User: How can a nanobody grip a patch that mixes acidic loops, exposed backbone and a short helical stretch bearing arginines? The target is phosphatase YfbT from Propionibacteriaceae, possibly just one domain of it.

Target sequence: MASDDLGPLTDRLFEAVLFDSDGTLIDSTPVVARSWARWSHKYRIGDSDVRHGVPVIEIVDELIDPPLRPQALADIRSYELNDVEGVVAMPGAVEALRALDADTSAIATSCDRDLMEVRLAASAIPAPPVVVTRTDVEHGKPAPDAWLEAARRIGADPRRCLVVEDSQVGVNAARAAGCATLGLRTTTAEGPEADARVQDLSRVRFHKDPDGVRISLR

Starting nanobody: QVQLVESGGGLVQAGDSLRLSCAASGRTSSNRPMGWFRQALGKEREFVAVIRRFGREAYYTDSVKGRFTISRDNAKNTVYLQMNSLKPEDTAVYYCARLRTPSLDGYREEGAYDYWGQGTQVTVSS

Co-folded model of the target and the binder:
Amino acid sequence: MASDDLGPLTDRLFEAVLFDSDGTLIDSTPVVARSWARWSHKYRIGDSDVRHGVPVIEIVDELIDPPLRPQALADIRSYELNDVEGVVAMPGAVEALRALDADTSAIATSCDRDLMEVRLAASAIPAPPVVVTRTDVEHGKPAPDAWLEAARRIGADPRRCLVVEDSQVGVNAARAAGCATLGLRTTTAEGPEADARVQDLSRVRFHKDPDGVRISLR
Amino acid sequence: QVQLVESGGGLVQAGDSLRLSCAASGRTSSNRPMGWFRQALGKEREFVAVIRRFGREAYYTDSVKGRFTISRDNAKNTVYLQMNSLKPEDTAVYYCARLRTPSLDGYREEGAYDYWGQGTQVTVSS
């Protein structure tokens, strides 16, 4: 059982906390699996042939004949938009967002805006007003664009922000933005290589300060 | 629901210093950038200085750079304007204002600010 450790992050005063969505604040894993299973059935693709963690466009380009690609792409997007059954808050997500002021937290996600909106609504988390989606930035993760834009909108210096992420791609984006990183072991057993790692947000307490946010182990 | 109250104005001689204070109450200004504007008799209100929500990053109009320093104490919900080497052309009513958003977008323009103080008079005699 991997131990939780915040390391030197407990000594820091952050201006804001920036969260990824899927795998960090919301659990969409079963919904994503259902959407791809439905897609694979329609297009007669073996379940083992879909490479998880790969952009949707690359999966479609690898597995679908060119004349069918526009429809295959439209189908998977439609399946994901129209199925939110079982989307729930990740452990500790509601408590973390409630402990932070709306002006000291933000979401930055690789989802397009329409998908993020339906998943946030289904999860019932108290999402902050600043939500940066893939459609809001020029370059997606691992480029730093989404984290830099989230920090800008909330009026925070990225070098004094804490990013919470479950994926290595998202942590790499946060490091490129100059942010501190807290990795969650919600998607892989080890979690991403980050400045610190914990099991999930239920293991972290967020503390308000007049000049920002501090964190400690729960 | 935010109220801003300036204090510290008065009559001084050229070369003197003054420190203005802006106390915020209600939903606090600690989560917004804060600015100072001034209005001399017969002129339009002009931007003087602005400070970020957190940290020390601040911006000034050219005529006050090196003489004025904006600062804040978020625990007290108070913003300060230290005015050194005062000149007769600094004579004005000074207004504290809160930016509408957490970012500094449009900070030089009055329209970016959603709450204003009543103002405090600063008069600098030669």

Reply: Such a surface calls for matching charges and shapes while repaying the cost of displacing water. All structures and outcomes here are computed, and none has been checked by experiment. Numbering runs sequentially along each chain, not by an antibody scheme. Each round substitutes binder residues in the baseline, the best design so far.

User: The binder's Arg32, in CDR1, forms a salt bridge with target Asp103, and its Phe54, in CDR2, rests against target Glu15 and Asp211. Do p.Arg32Gln and p.Phe54Ile together weaken the predicted interaction?

Reply: Yes, greatly. No reliable binding arrangement emerges. Glutamine lacks the charge and isoleucine the flat ring, and either could be responsible.

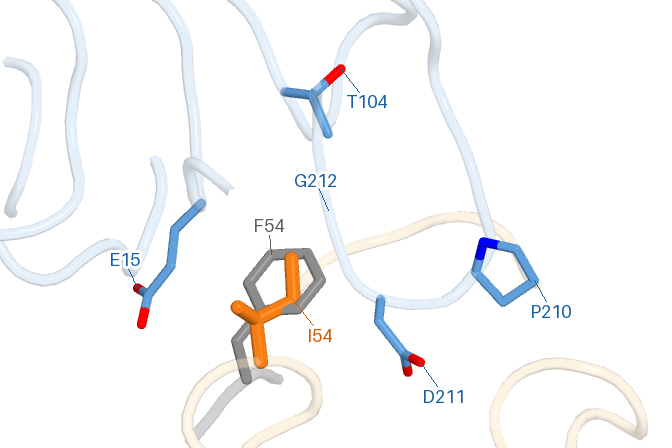
The p.Phe54Ile site near target Glu15 and Asp211, with the old side chain gray, the new one orange and target residues blue. Dashes in these pictures mark polar contacts in a single prediction; only those that persist from model to model count as bonds in the text.

User: What affinity change is expected for p.Arg32Asn with p.Leu99Ala? The first replaces that same bridging arginine, the second a CDR3 leucine with no lasting target contact.

Reply: A predicted decrease. Neither new residue holds the target. Binder Ser30 and Asn31 gain hydrogen bonds, but Arg53 loses its contacts with target Asp103 and Ile154. The missing salt bridge may let the loops shift, though Ala99 could contribute.

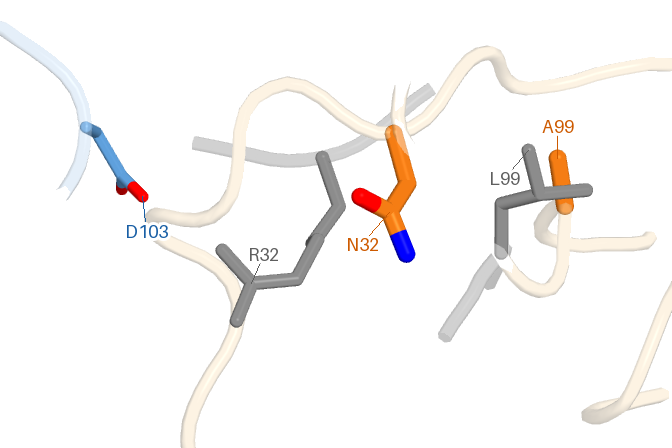
The p.Arg32Asn and p.Leu99Ala substitutions, shown with target Asp103.

User: Binder Asp105, in CDR3, pairs with target Arg152. Does p.Asp105Ser, combined with p.Arg32Pro at the other salt bridge, tend to improve or spoil predicted binding?

Reply: It tends to spoil it badly, leaving the binder's placement uncertain. Both charge pairs are removed and proline may distort CDR1, so the effects cannot be separated.

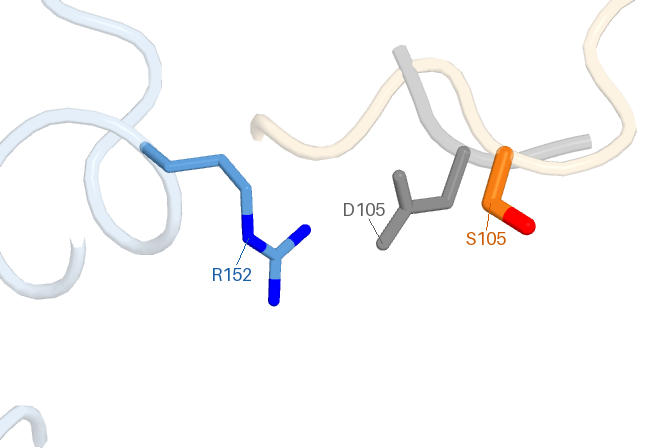
The p.Asp105Ser site beside target Arg152, with the variant overlaid on the earlier design's pose.

User: Binder Arg53, in CDR2, lies against target Asp103 and hydrogen-bonds to the backbone there and at Ile154. Binder Ser103, in CDR3, grazes target Arg152, Arg153 and Gly155. Is p.Arg53Lys with p.Ser103Asp predicted to outperform the baseline?

Reply: No, it falls far short, without a credible docked structure. Lysine keeps the charge but may not span two backbone sites as arginine's broad tip does. The aspartate could also be costly to strip of water.

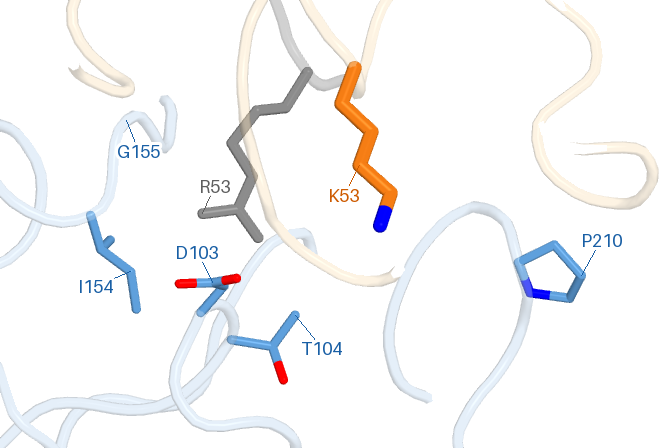
The p.Arg53Lys site with target Asp103, Thr104, Ile154, Gly155 and Pro210.

User: Would you label p.Ser103Ala alone, at that lightly touching position, a predicted gain, loss or neutral?

Reply: A gain, and Ala103 joins the baseline. It brushes the same target residues, while binder Arg53 now also meets target Gly155. Plausibly a small nonpolar group suits this spot better than a hydroxyl without a firm partner.

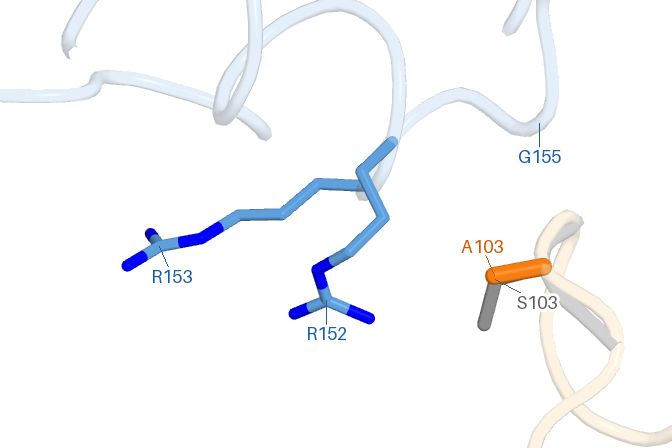
The p.Ser103Ala site with target Arg152, Arg153 and Gly155.

User: Binder Pro102 sits against target Ile154, next to the new alanine. Are p.Pro102Gly and p.Ala103Ser likely to make the binder stickier?

Reply: No, it is predicted to be much less sticky, with no dependable fit. This variant differs from the starting design, which does dock, only by Gly102. That suggests proline's nonpolar ring or its stiffening of CDR3 matters.

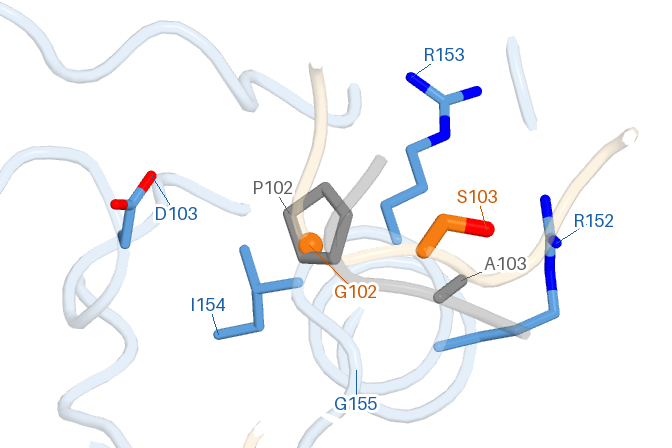
The p.Pro102Gly and p.Ala103Ser sites with target Asp103 and the stretch from Arg152 to Gly155.

User: In the baseline, binder Ser30 in CDR1 touches and hydrogen-bonds to target Asp103. Does p.Ser30Phe, with p.Pro102Gly again replacing the proline against target Ile154, weaken the modelled interaction?

Reply: Yes, severely, and the complex is left unresolved. Phenylalanine adds bulk and removes a hydroxyl, but Gly102 might explain the result by itself.

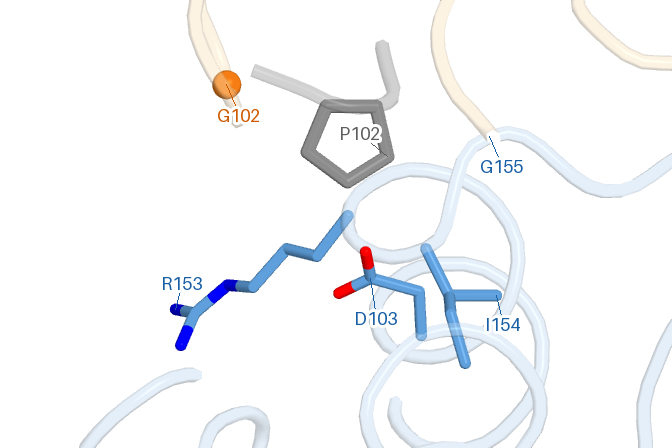
The p.Pro102Gly site near target Asp103 and Ile154, with the variant overlaid on the earlier design's pose.

User: Binder Arg52, in CDR2, forms a salt bridge with target Glu15 and a hydrogen bond to the target's Gly155 backbone. What affinity change is expected from p.Arg52Asp plus p.Phe54Leu, which replaces the ring against target Glu15 and Asp211?

Reply: A large predicted decrease, with no trustworthy orientation. Aspartate may be repelled by Glu15, and leucine may fill the ring's place poorly. Their separate shares are unknown.

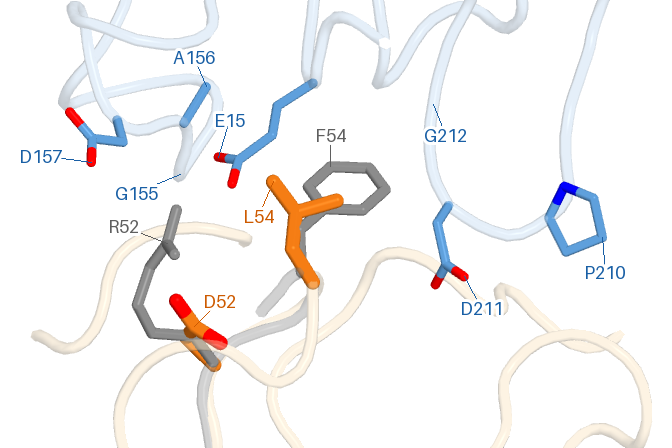
The p.Phe54Leu and p.Arg52Asp sites near target Glu15, Gly155 and Asp211, with the variant overlaid on the earlier design's pose.

User: Given those acidic neighbours of Phe54, does p.Phe54Arg alone tend to improve or spoil predicted binding?

Reply: It tends to spoil it, by a wide margin, and no convincing complex forms. Opposite charge is evidently not enough. The site seems to favor a flat, nonpolar ring.

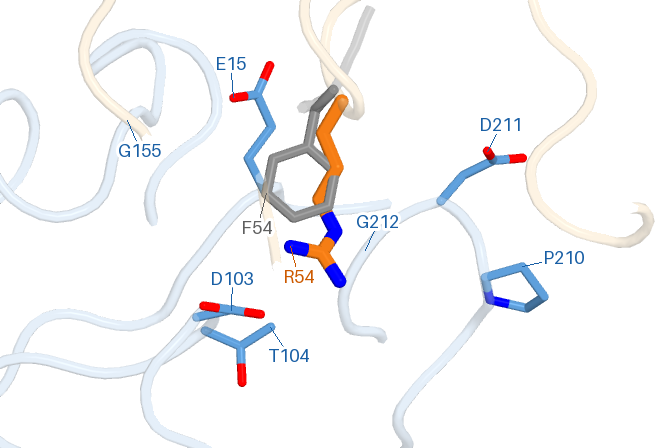
The p.Phe54Arg site, with target residues including Glu15, Pro210 and Asp211.

User: Binder Arg53 bonds to the target backbone at Asp103 and Ile154 and leans on Asp103 and Gly155. Is p.Arg53Leu expected to outperform the baseline?

Reply: No, it does far worse and finds no settled position. Leucine's side chain cannot donate hydrogen bonds, which supports the inference that arginine's grip on the backbone anchors CDR2.

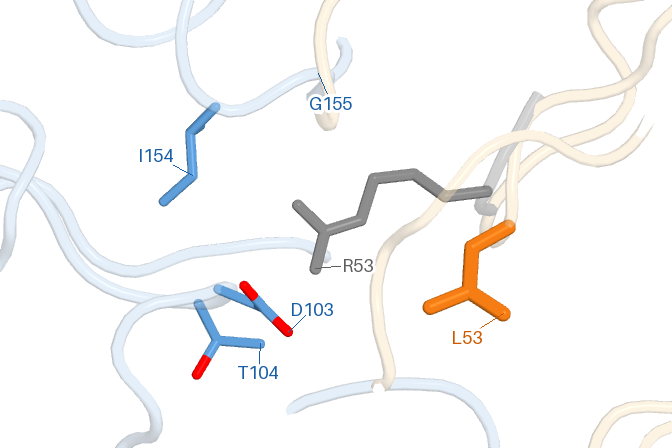
The p.Arg53Leu site with target Asp103, Thr104, Ile154 and Gly155.

User: Is p.Arg52Gly with p.Gly111Asp a predicted gain, loss or neutral? Arg52 holds target Glu15 and Gly155, while Gly111, in CDR3, makes no persistent contact.

Reply: A gain, and both enter the baseline. Neither new residue steadily touches the target. Instead, binder Arg56 takes over the salt bridge to target Glu15, Phe54 reaches target Ala156, and Ser30 reaches target Asp101. Glycine may give CDR2 room to settle, but neither substitution is tested alone, and the contacts do not explain any role for Asp111.

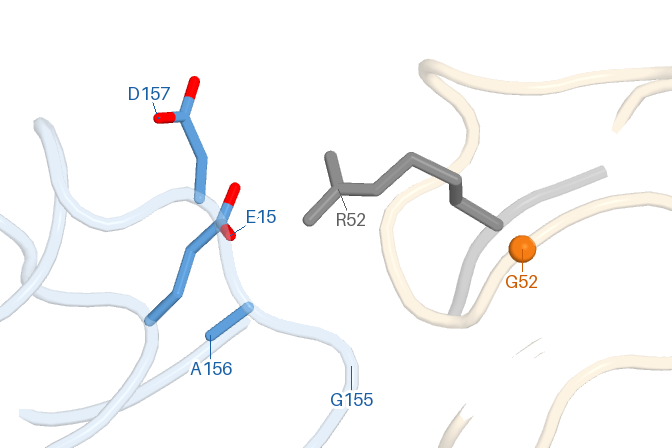
The p.Arg52Gly site with target Glu15, Gly155, Ala156 and Asp157.

User: Phe54 now nestles against target Glu15, Ala156 and Asp211. Is p.Phe54Lys likely to make the binder stickier?

Reply: No, the prediction is far less sticky, with no well-defined binding mode. As with arginine, a flexible charged chain apparently cannot replace the ring.

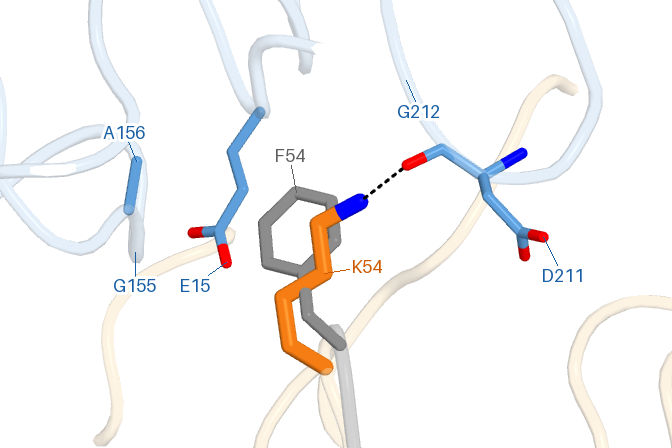
The p.Phe54Lys site, with target residues including Glu15, Ala156 and Asp211.

User: Does p.Phe54Tyr, which adds a hydroxyl to the ring lying among those same residues, weaken the predicted interaction?

Reply: Yes, greatly. Tyr54 still touches target Glu15 and Asp211 and gains a hydrogen bond to the Glu15 backbone. However, it no longer reaches target Ala156, and binder Arg56 loses its salt bridge and close contact with target Asp157. Accommodating the hydroxyl may displace CDR2, costing more than the new bond returns.

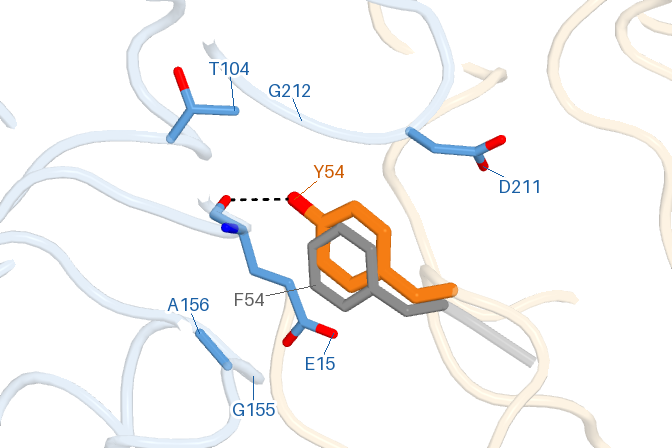
The p.Phe54Tyr site, with target residues including Glu15, Ala156 and Asp211.

User: Binder Ala103 now rests on target Arg153. What affinity change is expected from p.Ala103Leu together with p.Phe54Leu at the ring position?

Reply: A steep predicted decrease, and the docking becomes unreliable. Leu103 may crowd the target's helix, but every variant lacking Phe54 fares poorly, so losing the ring could suffice.

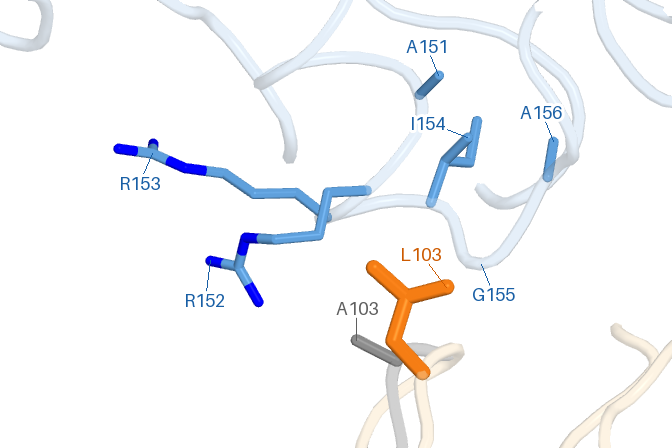
The p.Ala103Leu site beside target Ala151 through Ala156, with the variant overlaid on the earlier design's pose.

User: Which design comes out best overall?

Reply: The one carrying p.Arg52Gly, p.Ser103Ala and p.Gly111Asp. It is predicted to bind far better than the start, with a confidently modelled interface.

Its sequence: QVQLVESGGGLVQAGDSLRLSCAASGRTSSNRPMGWFRQALGKEREFVAVIGRFGREAYYTDSVKGRFTISRDNAKNTVYLQMNSLKPEDTAVYYCARLRTPALDGYREEDAYDYWGQGTQVTVSS

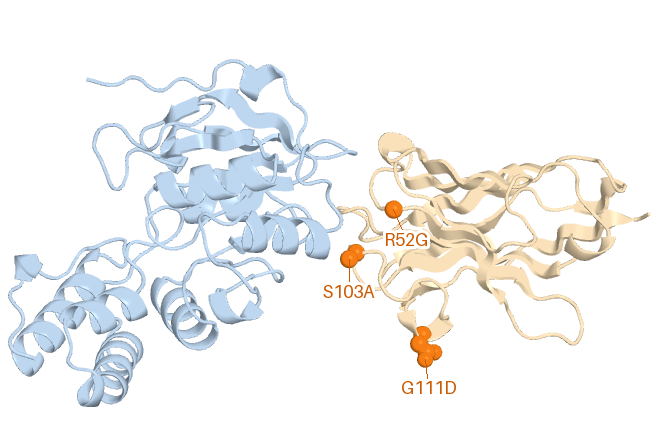
The whole final complex, with the target pale blue, the binder pale orange and side chains that differ from the start as orange spheres.

User: What does this target want from a binder?

Reply: The predictions favor positive charges that meet its acidic loops: binder Arg32 at target Asp103, and binder Arg56 at target Glu15 and Asp157, despite the like charge of target Arg160 nearby. They most clearly favor arginine at binder position 53, bonding to the target backbone, and phenylalanine at 54, against target Glu15, Ala156 and Asp211.

Along the helix, they favor a rigid binder Pro102 against target Ile154 and a small, nonpolar Ala103 against target Arg153. The binder's Asp105 pairs with target Arg152, its Ser30 bonds to target Asp103, and its framework Asn74 and Ala75 meet the target loop at Pro210 and Asp211, though none of these is tested alone. Binder position 52 can be glycine, at least alongside Asp111.

The predictions argue against charge or a hydroxyl at binder position 54, leucine at 53 and glycine at 102. Less certainly, because other substitutions accompany them, they discourage aliphatic side chains at 54, removing Arg32, an acid at 52, and bulk or negative charge at 103.